# Mutating a nanobody against a Bacillales helix-turn-helix protein

The target is a helix-turn-helix conjugative transposon-like domain-containing protein from Bacillales.

Target sequence: MNIIDIRHYVKEAQRGDREKLATLIHQFEPRIRKCLWQTTPAERDDLRQELTLKLIEITLHYDTEKAPTITEFQALLHEKKP

Starting nanobody, numbered sequentially along the chain: EVQLQASGGGFVQPGGSLRLSCAASGATFSIGVMGWFRQAPGKEREFVSAIISRSPRRHYYADSVKGRFTISRDNSKNTVYLQMNSLRAEDTATYYCAWIGVPSGGDIYSYWGQGTQVTVSS

The two are predicted to dock like this:
């Protein structure tokens, strides 16, 4: 997903488009897997749910009209991950 | 299967208040996000507010409604509320509630309620 696609997907998710929200979340799967690796298999489902919730929160609050660049959007995700 | 019913819409003067309710049935509130969206005629649907199922202190507002709208939740009744104060003509819209579920396995899912009309006019 390129920079233009990310902003478009965020706007569509903010309009209630579940499929674009899900696709946006899947872009972070490598980072999600890295976090899951650091916990037990029994706890991974709960952590995945928490990380997914956090990504939804960030996406719905992202200011696409006055927002910083996509680099700044990614920095917000790093700042809010456990 | 979750069913959502939004209610509490109506006709109100500018500066007035309304309280919307979104009652969920068919499934309990699990892990997910309960959100309010609105759509005015001729405009795209837009995010209004959301509350996190396990963290009710985590609630969020679009900039256009921040300070005027308050979202809250009553877990004992599976109901989410949107208190709308200082209403303006631009708040006129059909208001929808939606559940975005985050399952322990698999992809997110959503259910949408029928809308409730809010009309702010002199």
């Amino acid at each position: 997903m390129n920079i233009i696609d990310i902003r478009h997907y965020v706007k569509e998710a903010q309009r209630g488009d579940r499929e674009k929200l899900a696709t946006l979340i899947h872009q972070f799967e490598p980072r999600i897997r890295k976090c899951l690796w650091q916990t037990t298999p029994a706890e991974r489902d709960d952590l995945r749910q928490e990380l997914t919730l956090k990504l939804i929160e960030i996406t719905l609050h992202y200011d696409t009209e006055k927002a910083p660049t996509i680099t700044e959007f990614q920095a917000l995700l790093h700042e809010k991950k456990p | 299967e979750v069913q959502l019913q939004a209610s509490g819409g109506g006709f109100v003067q500018p500066g007035g208040s309304l309280r919307l309710s979104c009652a969920a049935s068919g499934a309990t509130f699990s892990i997910g996000v309960m959100g309010w969206f609105r759509q005015a005629p001729g405009k795209e649907r837009e995010f209004v507010s959301a509350i996190i199922s396990r963290s009710p202190r985590r609630h969020y507002y679009a900039d256009s409604v921040k300070g005027r709208f308050t979202i809250s939740r009553d877990n004992s009744k599976n109901t989410v509320y949107l208190q709308m104060n200082s209403l303006r003509a631009e708040d006129t819209a059909t208001y929808y509630c939606a559940w975005i579920g985050v399952p322990s396995g698999g992809d997110i899912y959503s259910y949408w309620g029928q809308g409730t009309q809010v009309t702010v006019s002199s």

None of these binders has been made or assayed; all structures and outcomes are computed predictions.

## CDR1 and the CDR3 contact with target Arg18

The first variant, I31D+S110V, ranks worse than the starting design, which remains the incumbent. Binder Ile31 rests against target Gln49 and Leu53, whereas Asp31 only grazes Gln49, perhaps because a charge is poorly suited to lie beside leucine. Binder Val110 keeps serine's contact with target Arg18 and adds Leu21, but the binder shifts, and its Phe37 and Glu44 lose their packing against target Arg15.

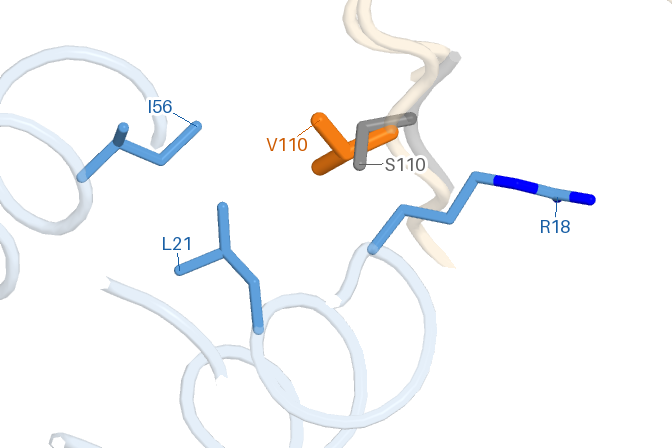
S110V near target Arg18 and Leu21, with the old binder overlaid on the new pose: old side chain gray, new one orange, target residues blue. Each close-up shows one of several predicted models, with close polar atoms joined by dashes; a bond that most other predictions lack is treated as absent in the text.

I31T+S110D is predicted to improve binding and becomes the incumbent. Binder Thr31, branched like isoleucine, preserves the packing against target Gln49 and Leu53. Binder Asp110 still touches target Arg18 and now forms a salt bridge with it. That charge pairing is a plausible source of the gain, although the two mutations cannot be judged separately.

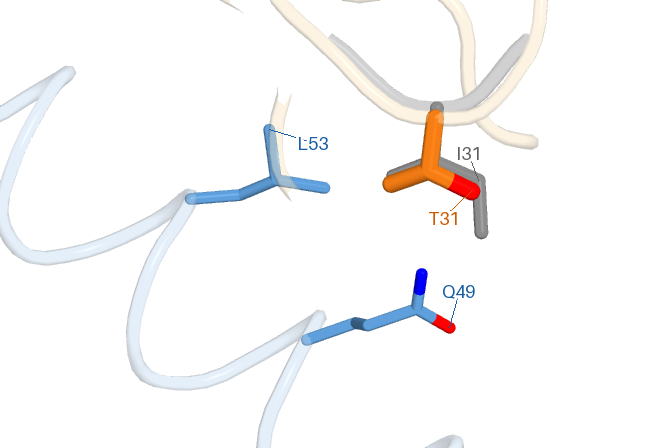
I31T beside target Gln49 and Leu53.

I100Y+D110N ranks far worse than the new incumbent. Binder Tyr100 meets target Leu21 much as isoleucine does, while neutral Asn110 stays against target Arg18 without the salt bridge. The hydrogen bond from binder Asp107 to target His26 also disappears. The lost charge probably matters, though tyrosine's bulk may contribute.

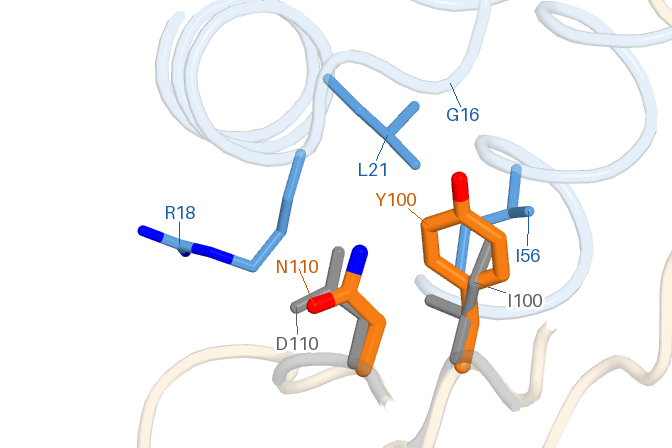
I100Y+D110N with target Arg18, Leu21 and Ile56.

V102P+D110K is predicted to destabilize the complex severely, and no reliable binding pose emerges. In the incumbent, binder Val102 lies against target Gln49, Thr52 and Leu53, with a backbone hydrogen bond to Gln49. Proline may distort that stretch of backbone, while lysine at binder position 110 would confront target Arg18 with a like charge.

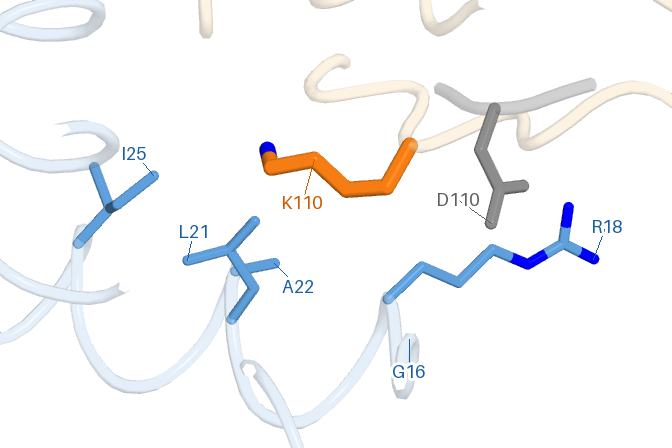
D110K with target Arg18, Leu21 and Ala22.

## CDR3 along the target helices

With V33F+I108R, the design ranks far worse and cannot be placed on the target with confidence. The incumbent's Val33 touches target Ile56, and its Ile108 nestles among target Arg18, Leu21, Ala22 and Ile25. Arginine would bring positive charge into a largely hydrophobic patch already bordered by an arginine, and phenylalanine may be too large to replace valine.

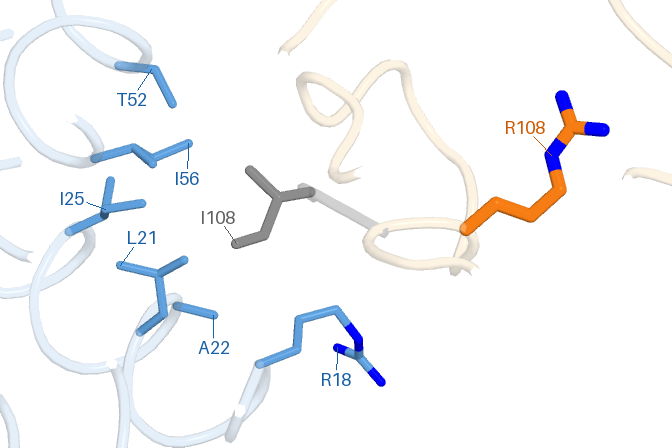
I108R overlaid on the incumbent's pose, near target Arg18, Leu21, Ala22 and Ile25.

S104N+Y109E is predicted to impair binding. Binder residue 104 lies against target Asp45 both before and after, and Glu109, like the tyrosine it replaces, only brushes target Arg18. Elsewhere, binder Ile100 gains packing with target Ile56, while binder Arg58 loses its packing with target Glu57. These contacts do not clearly explain the decline.

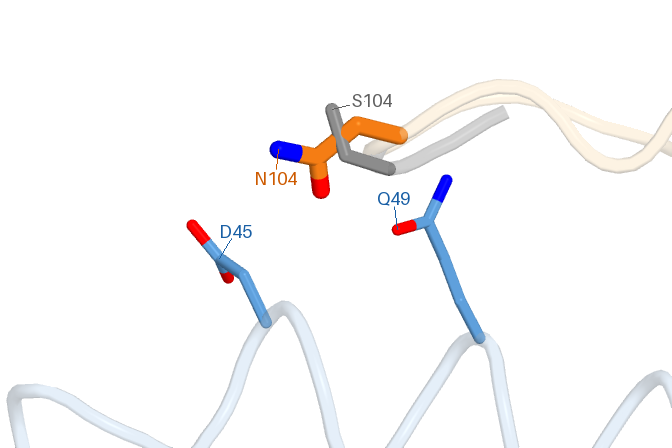
S104N beside target Asp45 and Gln49.

S104L+I108Q ranks far worse, leaving the binding geometry uncertain. Leucine would set a greasy side chain against target Asp45, where binder Ser104 now sits. Glutamine would make the opposite mismatch, placing a polar amide in the hydrophobic patch that holds binder Ile108. Either could be responsible.

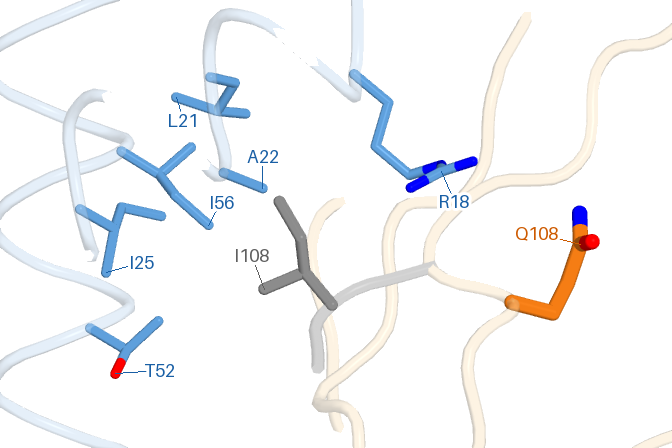
I108Q overlaid on the incumbent's pose, near target Leu21, Ala22 and Ile25.

## CDR2 and the surface around target Glu57

For R58D+D107Y, the prediction is greatly impaired binding, with no dependable model of the complex. The incumbent's Arg58 forms salt bridges with target Glu50 and Glu57, so aspartate would likely turn attraction into repulsion. Tyrosine also replaces the binder Asp107 side chain that hydrogen-bonds to target His26.

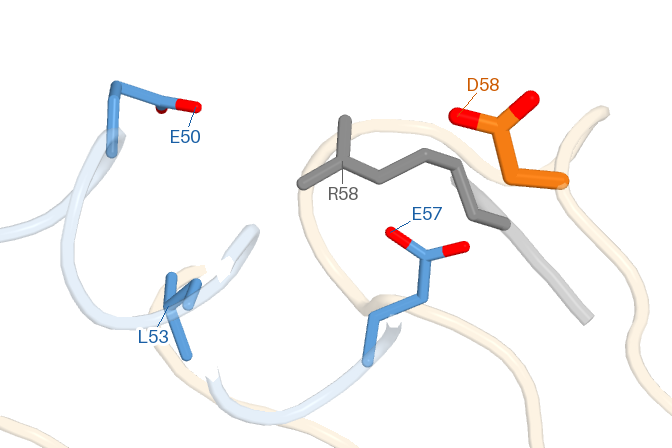
R58D with target Glu50, Leu53 and Glu57.

I52V+P103G ranks better, and both mutations join the incumbent. The shorter binder Val52 keeps contact with target Glu57 but releases Leu53, while Gly103, like proline, only skims target Gln49. Binder Thr31 and Ser104 gain hydrogen bonds to target Gln49 and Asp45, respectively, and binder Ile100 reaches target Ile56. Glycine may let CDR3 settle more comfortably, helping to offset the salt bridges that binder Arg54 loses with target Asp46 and Glu50.

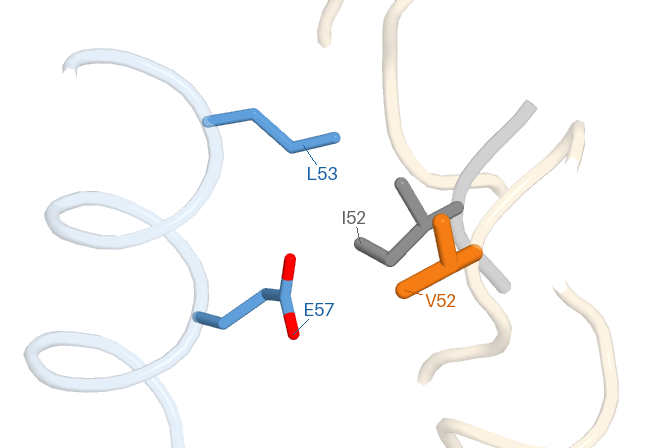
I52V beside target Leu53 and Glu57.

V33Y+R58Y is predicted to destabilize this complex substantially. Binder Tyr33 presses against target Ile56 and Leu60, which valine hardly reaches, but binder Thr31 loses its packing with target Gln49 and Leu53. Binder Tyr58 gives up arginine's salt bridge to target Glu57 and finds no lasting partner. The added aromatic contact apparently cannot repay these losses.

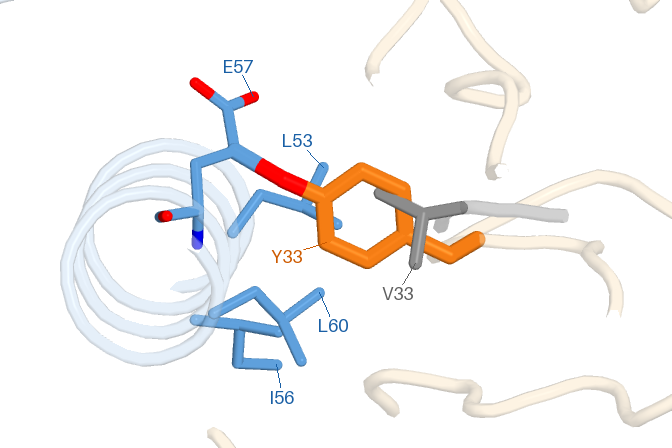
V33Y among target Leu53, Ile56, Glu57 and Leu60.

## The CDR3 tip between target Arg18 and Asp45

G105K+I108Y ranks far worse and yields no trustworthy pose. In the incumbent, the backbones of binder Gly105 and Ile108 hydrogen-bond to target Asp45 and Arg18, respectively. The isoleucine side chain now fits among target Arg18, Leu21, Ala22, Thr52 and Ile56. A tyrosine ring may overfill that space, and lysine may restrict a turn that glycine permits.

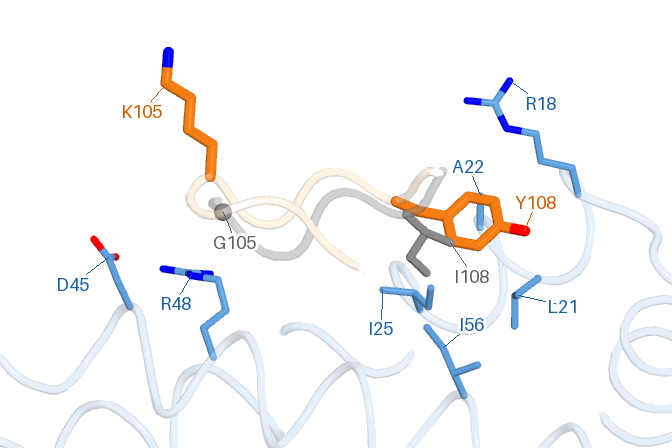
G105K+I108Y with target Arg18, Leu21, Asp45 and Arg48.

R58K+I108P is predicted to impair binding sharply, again without a settled pose. Lysine retains the charge of binder Arg58, though it may not reproduce the salt bridge to target Glu57. Proline would reduce the hydrophobic reach of binder Ile108 and constrain a backbone that bonds to target Arg18. Whether lysine alone would be tolerated remains open.

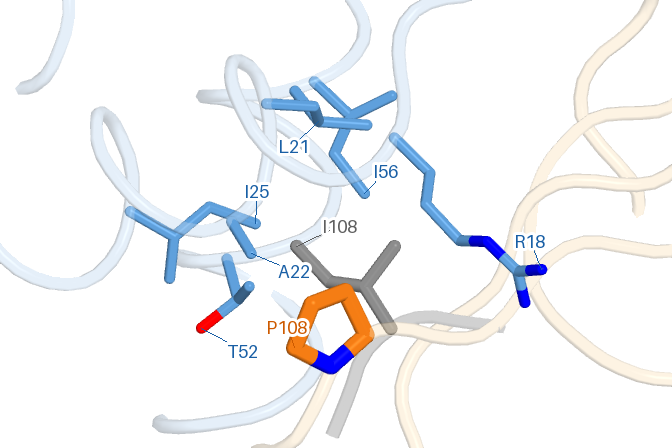
I108P among target Arg18, Leu21, Thr52 and Ile56.

G105S+Y109N ranks about level with the incumbent and is not carried forward. Binder Ser105 loses glycine's backbone bond to target Asp45 and lightly touches Arg48, while binder residue 109 stays at the fringe of target Arg18. New backbone hydrogen bonds from binder Val102 and Gly103 to target Gln49 may compensate for this loss and for bonds lost at binder Ser104 and Ile108.

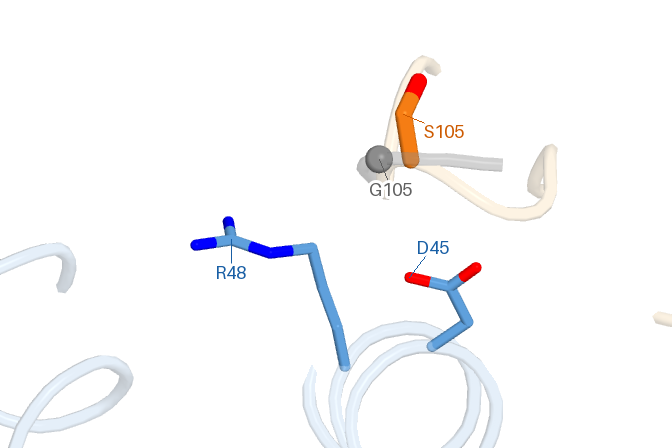
G105S near target Asp45 and Arg48.

I100V+G106N is predicted to destabilize the complex markedly. Binder Val100 retains contact with target Ile56, and Asn106 hydrogen-bonds to target Glu29 and Arg48, where glycine makes little contact. However, binder Ser104 and Gly105 both lose their bonds to target Asp45. New hydrogen bonds may be a poor trade if the loop must rearrange to make them.

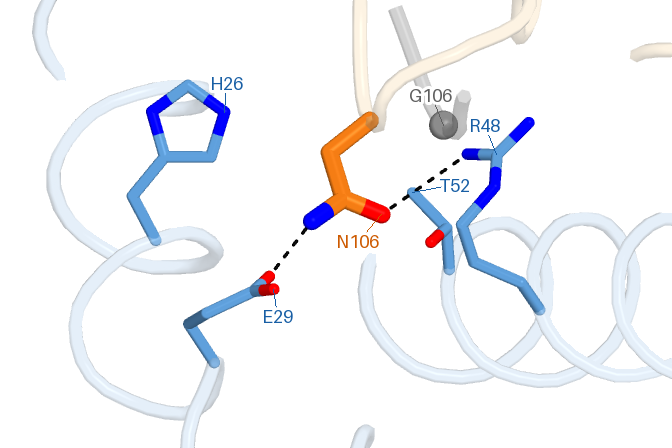
G106N with target His26, Glu29, Arg48 and Thr52.

## CDR1 and CDR2 facing target Leu53 and Leu60

V33P+A50P ranks far worse, and its position on the target is unresolved. The incumbent's Val33 only grazes target Leu53, Ile56, Glu57 and Leu60, and its Ala50 just reaches target Leu60. With so little contact to lose, the likelier problem is that proline disrupts the strands supporting the binder's loops.

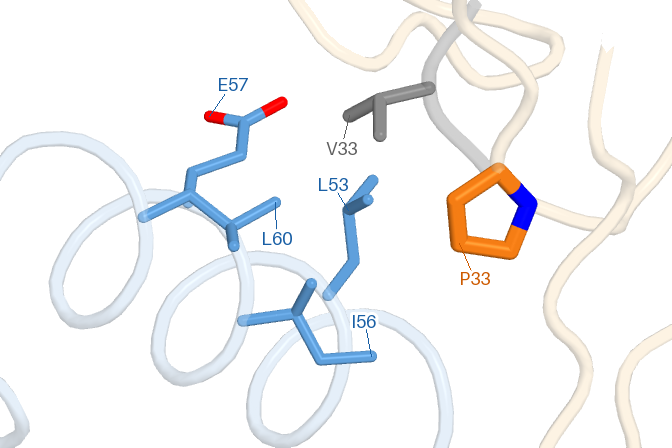
V33P facing target Leu53, Ile56 and Leu60.

V33L+S53W is predicted to stabilize the complex and takes over as the incumbent. Binder Leu33 turns valine's glancing contacts into packing against target Leu53 and Leu60. Neither serine nor tryptophan at binder position 53 holds a steady contact with the target. Leucine's extra reach, without a rigid ring, is the simplest explanation, but an indirect effect of tryptophan is possible.

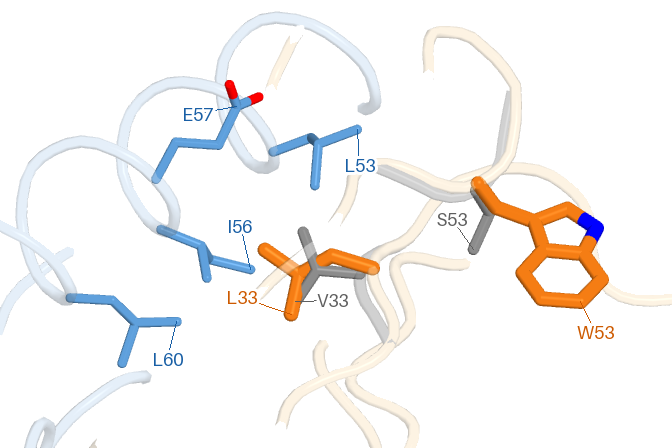
V33L+S53W with target Leu53, Ile56, Glu57 and Leu60.

## The interface as a whole

The best design overall carries I31T+V33L+I52V+S53W+P103G+S110D. It ranks far better than the start, and its interface is predicted with confidence.

Final sequence: EVQLQASGGGFVQPGGSLRLSCAASGATFSTGLMGWFRQAPGKEREFVSAIVWRSPRRHYYADSVKGRFTISRDNSKNTVYLQMNSLRAEDTATYYCAWIGVGSGGDIYDYWGQGTQVTVSS

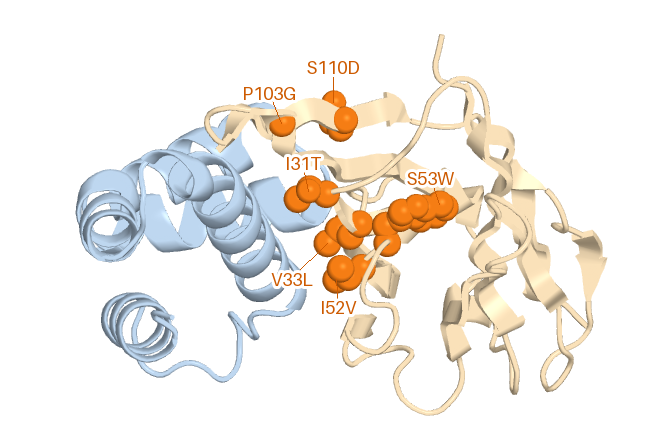
The final complex, with the target pale blue, the binder pale orange and side chains that differ from the start as orange spheres.

The predictions favor aliphatic side chains against the target's helices: binder Leu33 on target Leu53 and Leu60, Ile100 on target Ile56, Val102 on target Thr52 and Leu53, and Ile108 in the patch around target Leu21. They also favor complementary charges, with binder Asp110 facing target Arg18 and binder Arg58 facing target Glu50 and Glu57.

Small binder residues supply hydrogen bonds, from Thr31 to target Gln49 and from Ser104 and Gly105, in a glycine-rich loop, to target Asp45. The unchanged framework completes the modelled interface, with binder Phe37, Arg45, Phe47 and Trp112 around target Gln14 to Gly16, and binder Tyr60 against target Glu57 and His61.

In the binder, the predictions disfavor charged, polar or aromatic replacements for Ile108, aromatic rings at 33, removal or reversal of the charges at 58 and 110, and proline at 33, 50, 102 or 108. Because every variant changes two residues, each of these preferences is an inference from paired mutations.